# Side-chain replacements in a minibinder against a Brix domain-containing protein

The target is a Brix domain-containing protein from Pleistophoridae, and the sequence used here may be a single domain of it.

Target sequence: MSENVEDQIKFIVRYGKISKKAKILLNSIKRMFEPNTNTRFNETNKFDFKLYKKLAEMYRIDTFIVLKESKNSIHIKMSKANEQMTIYLQVMGFDAYSVNGNYKSDALLTFSGFDKDDAFKKLFGRQHFENVDSVERVINFTRDGECIYVRHYKILRNEGRCVKIGLKELGPKIKMKCVKTDESSLGERW

The starting design is a minibinder of 64 residues: MKKYHISYFLLVQDDDGYINVEAIEEIYEYIDDEDVKDDGLYLELTEKDGKKAYTIVLYTEIEE

The two are predicted to dock like this:
């Protein structure tokens, strides 16, 4: 019999104070990863790495995504909770997000332009769905050189007709630049 | 004209319920906005052993 197949929880938080614009981005990222995220966790202005690691152990959190804003740039750190690997990304641009999140099922993750050994792709595990027909959303990551583009779609299905199904873009649209990858744990340096 | 990355994915579910997403073709193409379809294409394919498979086509604009 298969192991307990639980959704992989992503802990998505800010590091310190961020602007209203950056907060919109942070919330759109949380929405994109619903229901497997901490959308209702109220953060303080101080980043408490010890608290977050303890929460990760208690709630079986798989991945940290930390957003920081300094001067004129927004940066994102991503790491798996149990690994000494952190990926640093700079947000180059993004478009508005949908406020109507509250999704009930995980989005299918797709990766374009990634090598099999790509560190960014390795942040994400295999996904379980009841069947392929139960997939209702798609998140696409497209790598082009050092840049990673993020897109998010709702699947529009024909109701028993020919096999033609569409996609409706939900947002956000994000362009990120992968700045570096190192063997640090979350919260050590920025 | 704008530059797009076009991905063709095959989605196949294994016996344990995990979905494998395989990029079967990826190309770069310059396309006029009017020629880009509003939605991707998601087609149902039936495998020999009874498992359903789907193809997804995604267009991502690449900024130059």
């Amino acid at each position: 019999m298969s192991e307990n197949v639980e959704d992989q929880i992503k802990f998505i938080v800010r590091y310190g104070k961020i602007s209203k614009k950056a907060k919109i981005l942070l919330n759109s990222i949380k929405r994109m990863f619903e229901p497997n995220t901490n959308t209702r966790f109220n953060e303080t202005n101080k980043f408490d790495f010890k608290l977050y690691k303890k929460l990760a152990e208690m709630y079986r959190i798989d991945t940290f995504i930390v957003l920081k804003e300094s001067k004129n740039s927004i940066h994102i750190k991503m790491s798996k909770a149990n690994e000494q690997m952190t990926i640093y990304l700079q947000v180059m641009g993004f478009d508005a997000y949908s406020v109507n999140g509250n999704y009930k099922s995980d989005a299918l993750l797709t990766f374009s332009g990634f090598d099999k050994d790509d560190a960014f792709k390795k942040l994400f595990g295999r996904q379980h769905f009841e069947n392929v027909d139960s997939v209702e959303r798609v998140i696409n990551f497209t790598r082009d050189g050092e840049c990673i583009y993020v897109r998010h779609y709702k699947i529009l299905r024909n109701e028993g007709r020919c096999v033609k199904i569409g996609l409706k873009e939900l947002g956000p649209k994000i362009k990120m630049k992968c700045v570096k990858t190192d063997e640090s744990s979350l919260g050590e340096r920025w | 004209m704008k530059k797009y990355h076009i991905s063709y994915f095959l989605l196949v579910q294994d016996d344990d319920g995990y979905i494998n997403v395989e990029a079967i073709e990826e190309i770069y193409e310059y396309i006029d906005d009017e020629d880009v379809k509003d939605d991707g294409l998601y087609l149902e394919l039936t495998e020999k052993d009874g498992k359903k498979a789907y193809t997804i086509v995604l267009y991502t604009e690449i900024e130059e």

The site lies mostly on the target's β-strands. It includes the stretch from L108 to S112, a segment from R126 to D133, a surface bearing V138, T142, Y149 and Y153, and an edge from V163 to L167. The binder meets it with four strands and neighbouring loops.

All complexes here are computer models, and the binding outcomes are predictions drawn from them rather than measurements. Each mutant is made from, and compared with, the best design so far.

## 1. G40E

Can you tell me whether predicted binding gets worse or better with G40E? Most likely neither. In a binder loop, G40 only grazes the target's G166 and L167, whereas E40 forms a backbone hydrogen bond with the target's I165. The binder's D38 and Y59 also gain hydrogen bonds, yet these additions bring no clear benefit, and glycine stays.

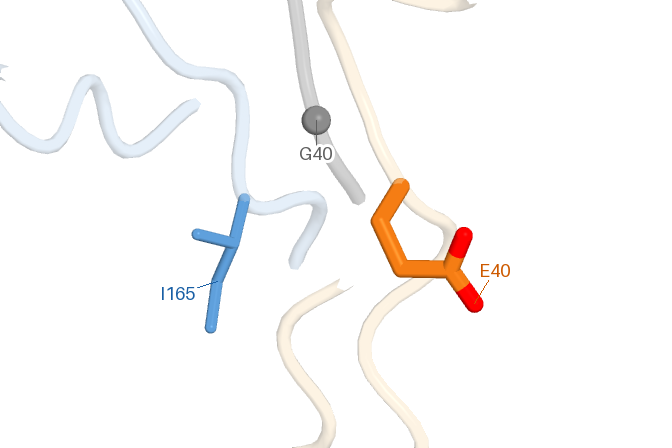
G40E beside the target's I165, with the old binder laid onto the new pose, the old residue in gray, the new in orange and the target's in blue. Only one of the repeated predictions is pictured each time, with dashes for its possible hydrogen bonds; the text counts only contacts that most of the models share.

## 2. D16N

Does D16N make this a weaker binder? No, predicted binding is about the same. This binder loop residue hydrogen bonds to the target's H128 through its backbone, which asparagine does just as aspartate does. The negative charge therefore seems to matter little, and the replacement is not kept.

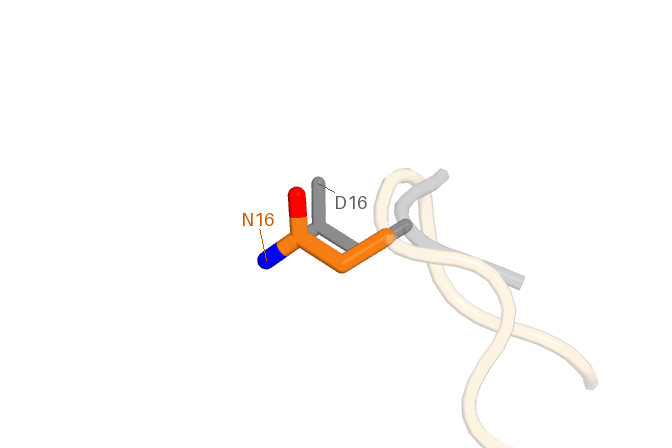
D16N on the binder, with no target residue near enough to be drawn.

## 3. E26Q/I56V

Does E26Q/I56V push affinity up or down? Down, the models suggest. On the binder's second strand, Q26 preserves the glutamate's contact with the target's S112 and its hydrogen bond to the backbone of G113. On the fourth strand, I56 lightly brushes the target's L108, V138 and L167, while the smaller valine brushes only L167. The binder's Q13 also loses contact with the target's V132.

Either the lost charge or the reduced nonpolar bulk could be responsible. Neither replacement is carried forward.

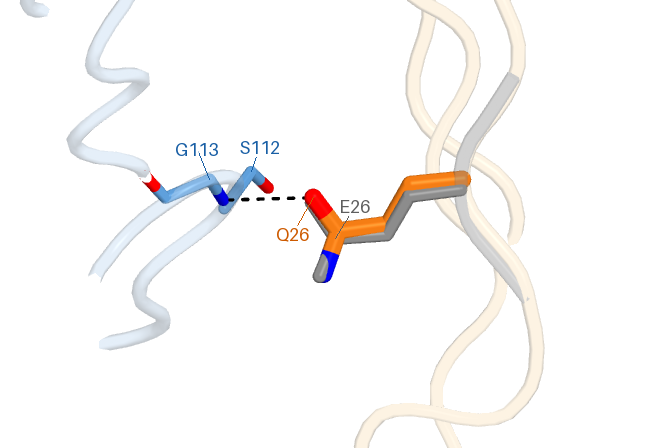
E26Q with the target's S112 and G113.

## 4. I56L

Is binding expected to get worse or better with I56L? Better, most likely. Where isoleucine makes only glancing contacts from the binder's fourth strand, leucine rests against the target's V138. Nearby, the binder's L43 gains contact with the target's I165, while its Y42 leaves the target's I155.

Leucine is the same size as isoleucine but branches farther from the backbone, which may suit this nonpolar patch. This mutant becomes the best design so far.

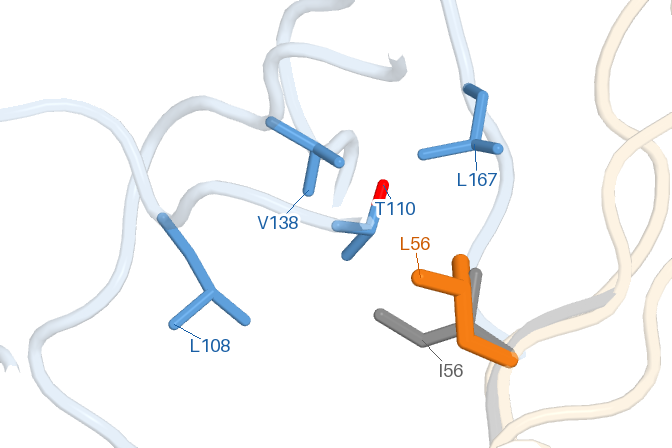
I56L among the target's L108, T110, V138 and L167.

## 5. E26K

Does E26K weaken binding to the target? Yes, it is predicted to. The binder's E26 lies against the target's S112 and hydrogen bonds to the backbone of G113, but lysine finds no lasting contact. The binder's V21 also loses the target's T110.

A glutamate side chain can accept a hydrogen bond from a backbone amide and a charged lysine cannot, which may explain the decline, as may the charge reversal itself. E26 stays.

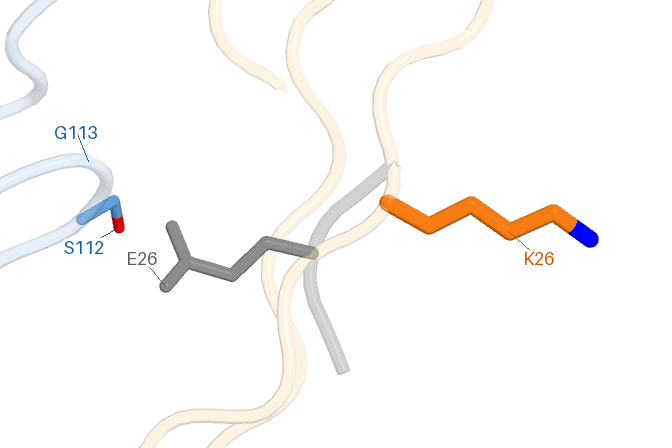
E26K with the target's S112 and G113.

## 6. Q13L

In your opinion, does Q13L move affinity up or down? Up, by prediction. On the binder's first strand, Q13 hydrogen bonds to the target's backbone at F129 and V132 and touches N131. Leucine gives up those bonds and settles against N131 and V132. The binder's V21 gains contacts with the target's L109 and F111, including a backbone hydrogen bond, while its D16 and I19 lose their backbone bonds to the target.

A nonpolar neighbour for the target's V132 plausibly outweighs the lost polar contacts, though the wider rearrangement may contribute. Q13L is carried forward with I56L.

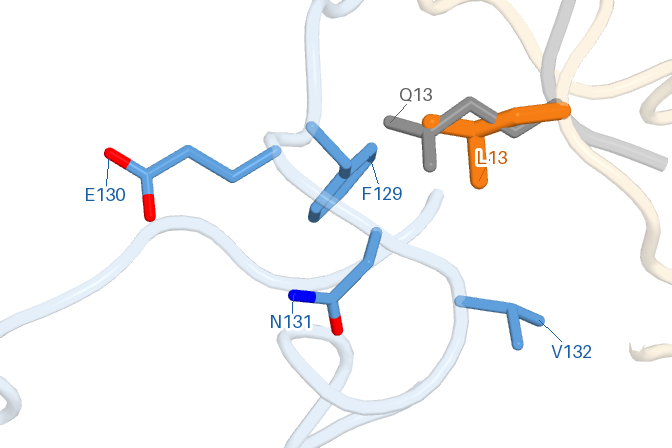
Q13L beside the target's F129, E130, N131 and V132.

## 7. F9A

Can you tell me whether F9A makes predicted binding worse or better? Far worse, most likely. The ring of F9, on the binder's first strand, lies across the target's T110 and F111, whereas alanine holds no stable contact. The binder's V21 loses its backbone bond to the target's F111, and its E22 loses a salt bridge to the target's K121.

Removing the ring probably leaves this part of the sheet poorly covered. F9 is retained.

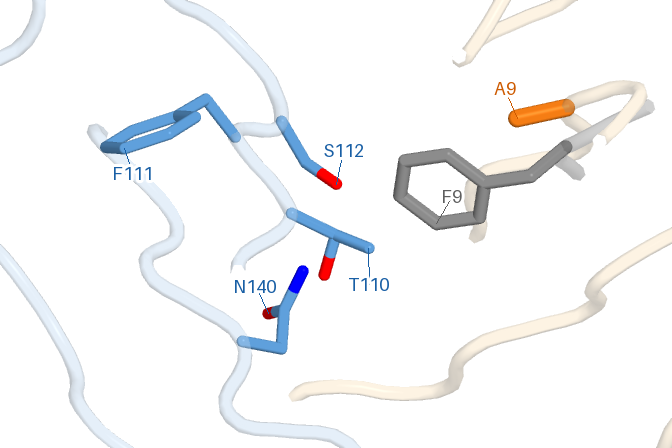
F9A with the target's T110, F111, S112 and N140.

## 8. E63H

Is the binder any weaker with E63H? No, modelled binding is essentially unchanged. Near the binder's C-terminus, E63 touches the target's K175 and hydrogen bonds through its backbone to Y149. Histidine uses its backbone to bond with both. A negative charge seems dispensable here despite the neighbouring lysine, and the design keeps E63.

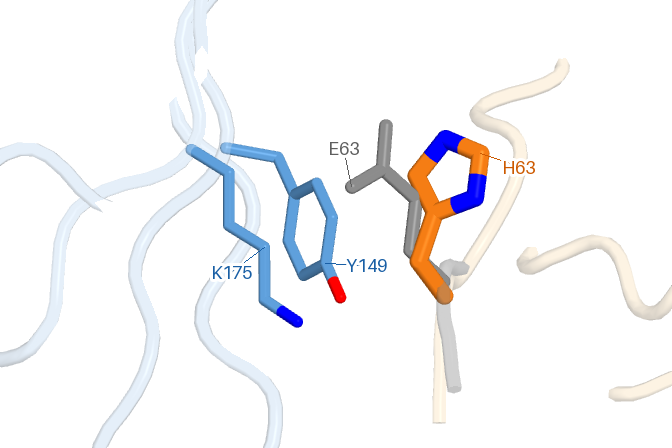
E63H with the target's Y149 and K175.

## 9. I19L

Which way does I19L push affinity? Down, according to the prediction. On the binder's second strand, both side chains contact the target's L108 and F129, so the local contacts do not explain the result. Elsewhere, the binder's L13 loses the target's V132 and its L45 loses V163, although its L56 gains L167.

Isoleucine's branch near the backbone favors strands and may help hold this one in place. I19 stays.

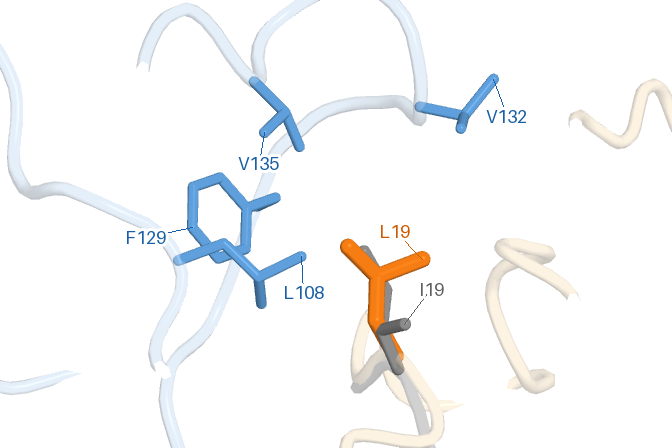
I19L among the target's L108, F129, V132 and V135.

## 10. F9D/E61I

Does binding get worse or better with F9D/E61I? Far worse, the models predict. Aspartate at binder position 9 loses the ring's contacts with the target's T110 and F111 and merely skims S112. On the fourth strand, position 61 hardly reaches the target's Y149 and R151 with either side chain.

Since F9A alone is also very damaging, loss of the ring is the likelier cause, though a contribution from E61I cannot be excluded. Both replacements are dropped.

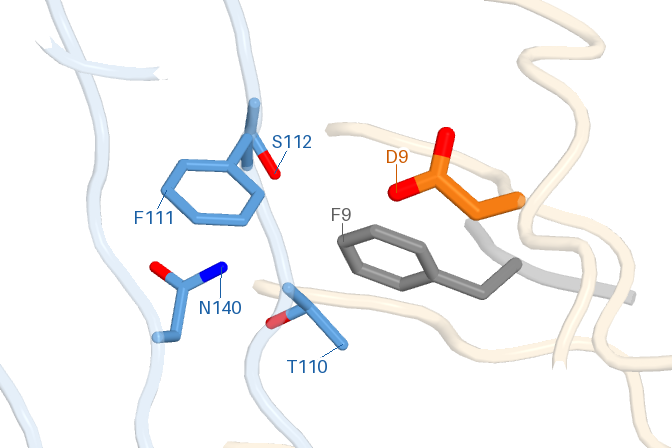
F9D with the target's T110, F111, S112 and N140.

## 11. V12S/L41N

Does V12S/L41N make this a weaker binder? No, it is predicted to be a stronger one. On the binder's first strand, position 12 only grazes the target's V132, before and after. In a binder loop, N41 keeps leucine's contacts with the target's Y153 and L167 and adds a backbone hydrogen bond with L167. The binder's D16 and I19 regain their backbone bonds to the target, while V21 loses its own.

Asparagine may let the loop pair more easily with the target's strand, but neither replacement is tested alone, so the credit belongs to the pair. Both enter the best design so far.

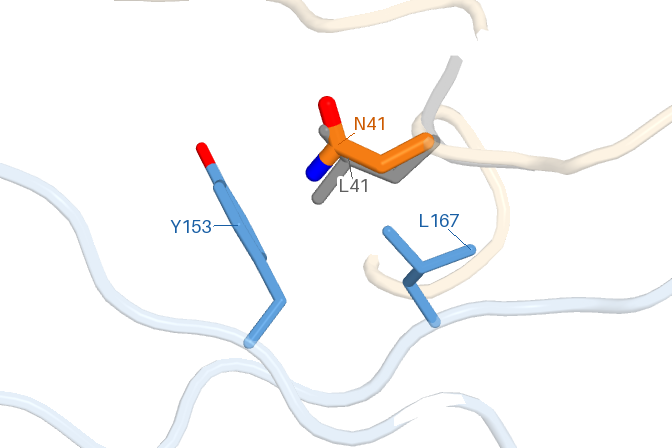
L41N with the target's Y153 and L167.

## 12. Y54W

Would you expect Y54W to raise or lower affinity? Neither, it seems from the models. On the binder's fourth strand, tryptophan reproduces tyrosine's contacts with the target's V132 and I165 and its hydrogen bond to D133. Both residues offer an aromatic surface and a hydrogen bond donor, which probably makes them interchangeable here. Y54 remains.

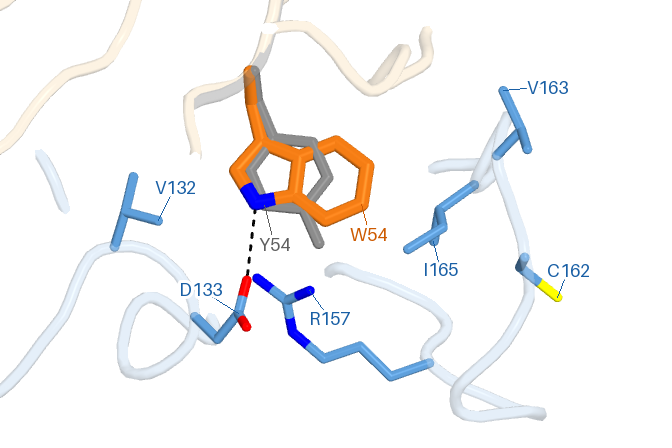
Y54W with target residues including V132, D133 and I165.

## 13. L43F

Is predicted binding worse or better with L43F? Most likely neither. On the binder's third strand, L43 touches the target's I155 and pairs with the backbone of I165. Phenylalanine keeps both interactions and also presses against R157 and I165. However, the binder's N41 loses its backbone bond to the target's L167, and its Y54 loses contact with I165. Gains and losses may cancel, and L43 stays.

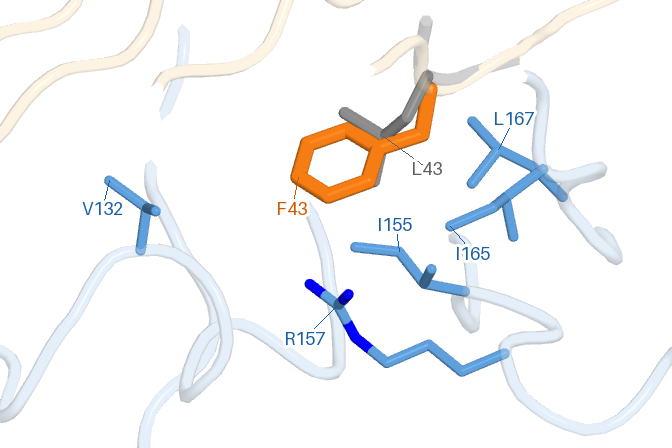
L43F with target residues including I155, R157 and I165.

## 14. E44R

Does E44R loosen the binder's hold on the target? No, computed binding stays about level. Whether glutamate or arginine, this residue on the binder's third strand scarcely meets the target's V163 and K164. It is presumably too peripheral for a charge reversal to register, and the replacement is not adopted.

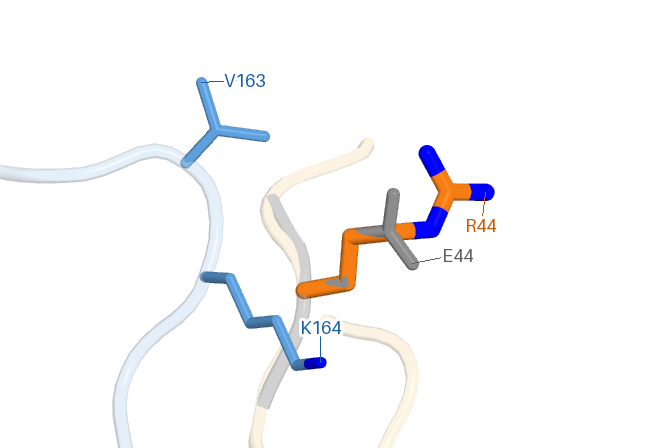
E44R near the target's V163 and K164.

## 15. Y28N/E44R

Does Y28N/E44R send predicted affinity up or down? In neither direction, it seems. On the binder's second strand, Y28 lies against the target's D144 and hydrogen bonds to it, while the shorter asparagine hardly reaches it. R44 again stays at the margin, and the binder's T60 gains a hydrogen bond to the target's N140.

Because E44R alone changes little, the tyrosine's contact appears either minor or compensated. Neither replacement is kept.

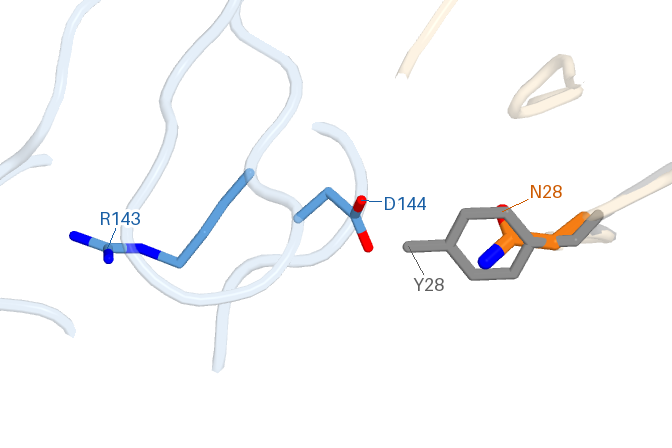
Y28N with the target's R143 and D144.

## 16. L11Y

Can you tell me whether modelled binding gets worse or better with L11Y? Most likely neither. On the binder's first strand, leucine contacts the target's L108, and tyrosine extends that reach to V132 and V135. Meanwhile, the binder's L13 loses the target's V132, its V21 loses T110, and its L45 loses a backbone bond to V163. The larger side chain seems to redistribute contacts without improving the fit, so L11 stays.

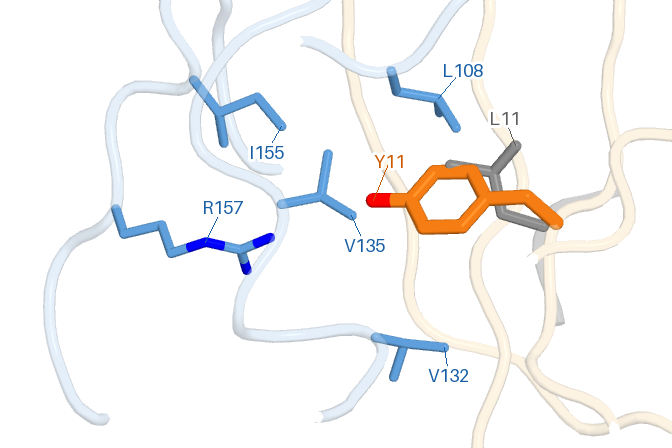
L11Y with target residues including L108, V132 and V135.

## What the target wants from a binder

The best design overall is mutant 11, which carries V12S/Q13L/L41N/I56L. It is predicted to bind far better than the starting design, and its interface is modelled with confidence.

Final sequence: MKKYHISYFLLSLDDDGYINVEAIEEIYEYIDDEDVKDDGNYLELTEKDGKKAYTLVLYTEIEE

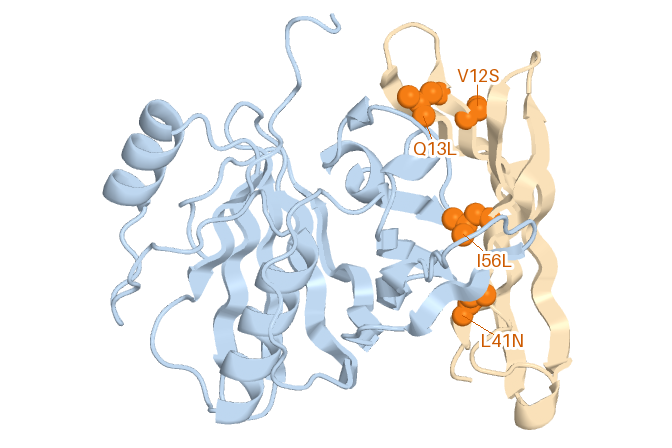
The final complex, with the target in pale blue, the binder in pale orange and the side chains that differ from the start as orange spheres.

The predictions favor well-fitted nonpolar side chains across the target's sheet. The clearest case is the binder's aromatic F9 over the target's T110 to S112. They also favor leucine at binder position 56 against the target's V138, leucine at 13 against N131 and V132, and isoleucine at 19 against L108 and F129. Shape matters, since exchanging isoleucine for leucine helps at 56 and hurts at 19.

Around these, the models favor glutamate at binder position 26 beside the target's S112 and G113, and the binder's S12 and N41 as a pair. Tyrosine and tryptophan serve equally at 54, where both bond to the target's D133. In the final model, the backbones of the binder's N41, L43 and L45 pair with the target's L167, I165 and V163.

The changes to avoid, by these predictions, are a small or acidic residue at binder position 9, lysine at 26, leucine at 19 and the E26Q/I56V combination. The charge changes tried at 16, 40, 44 and 63 make little difference, and aromatic rings at 11 and 43 add local contacts without improving predicted binding.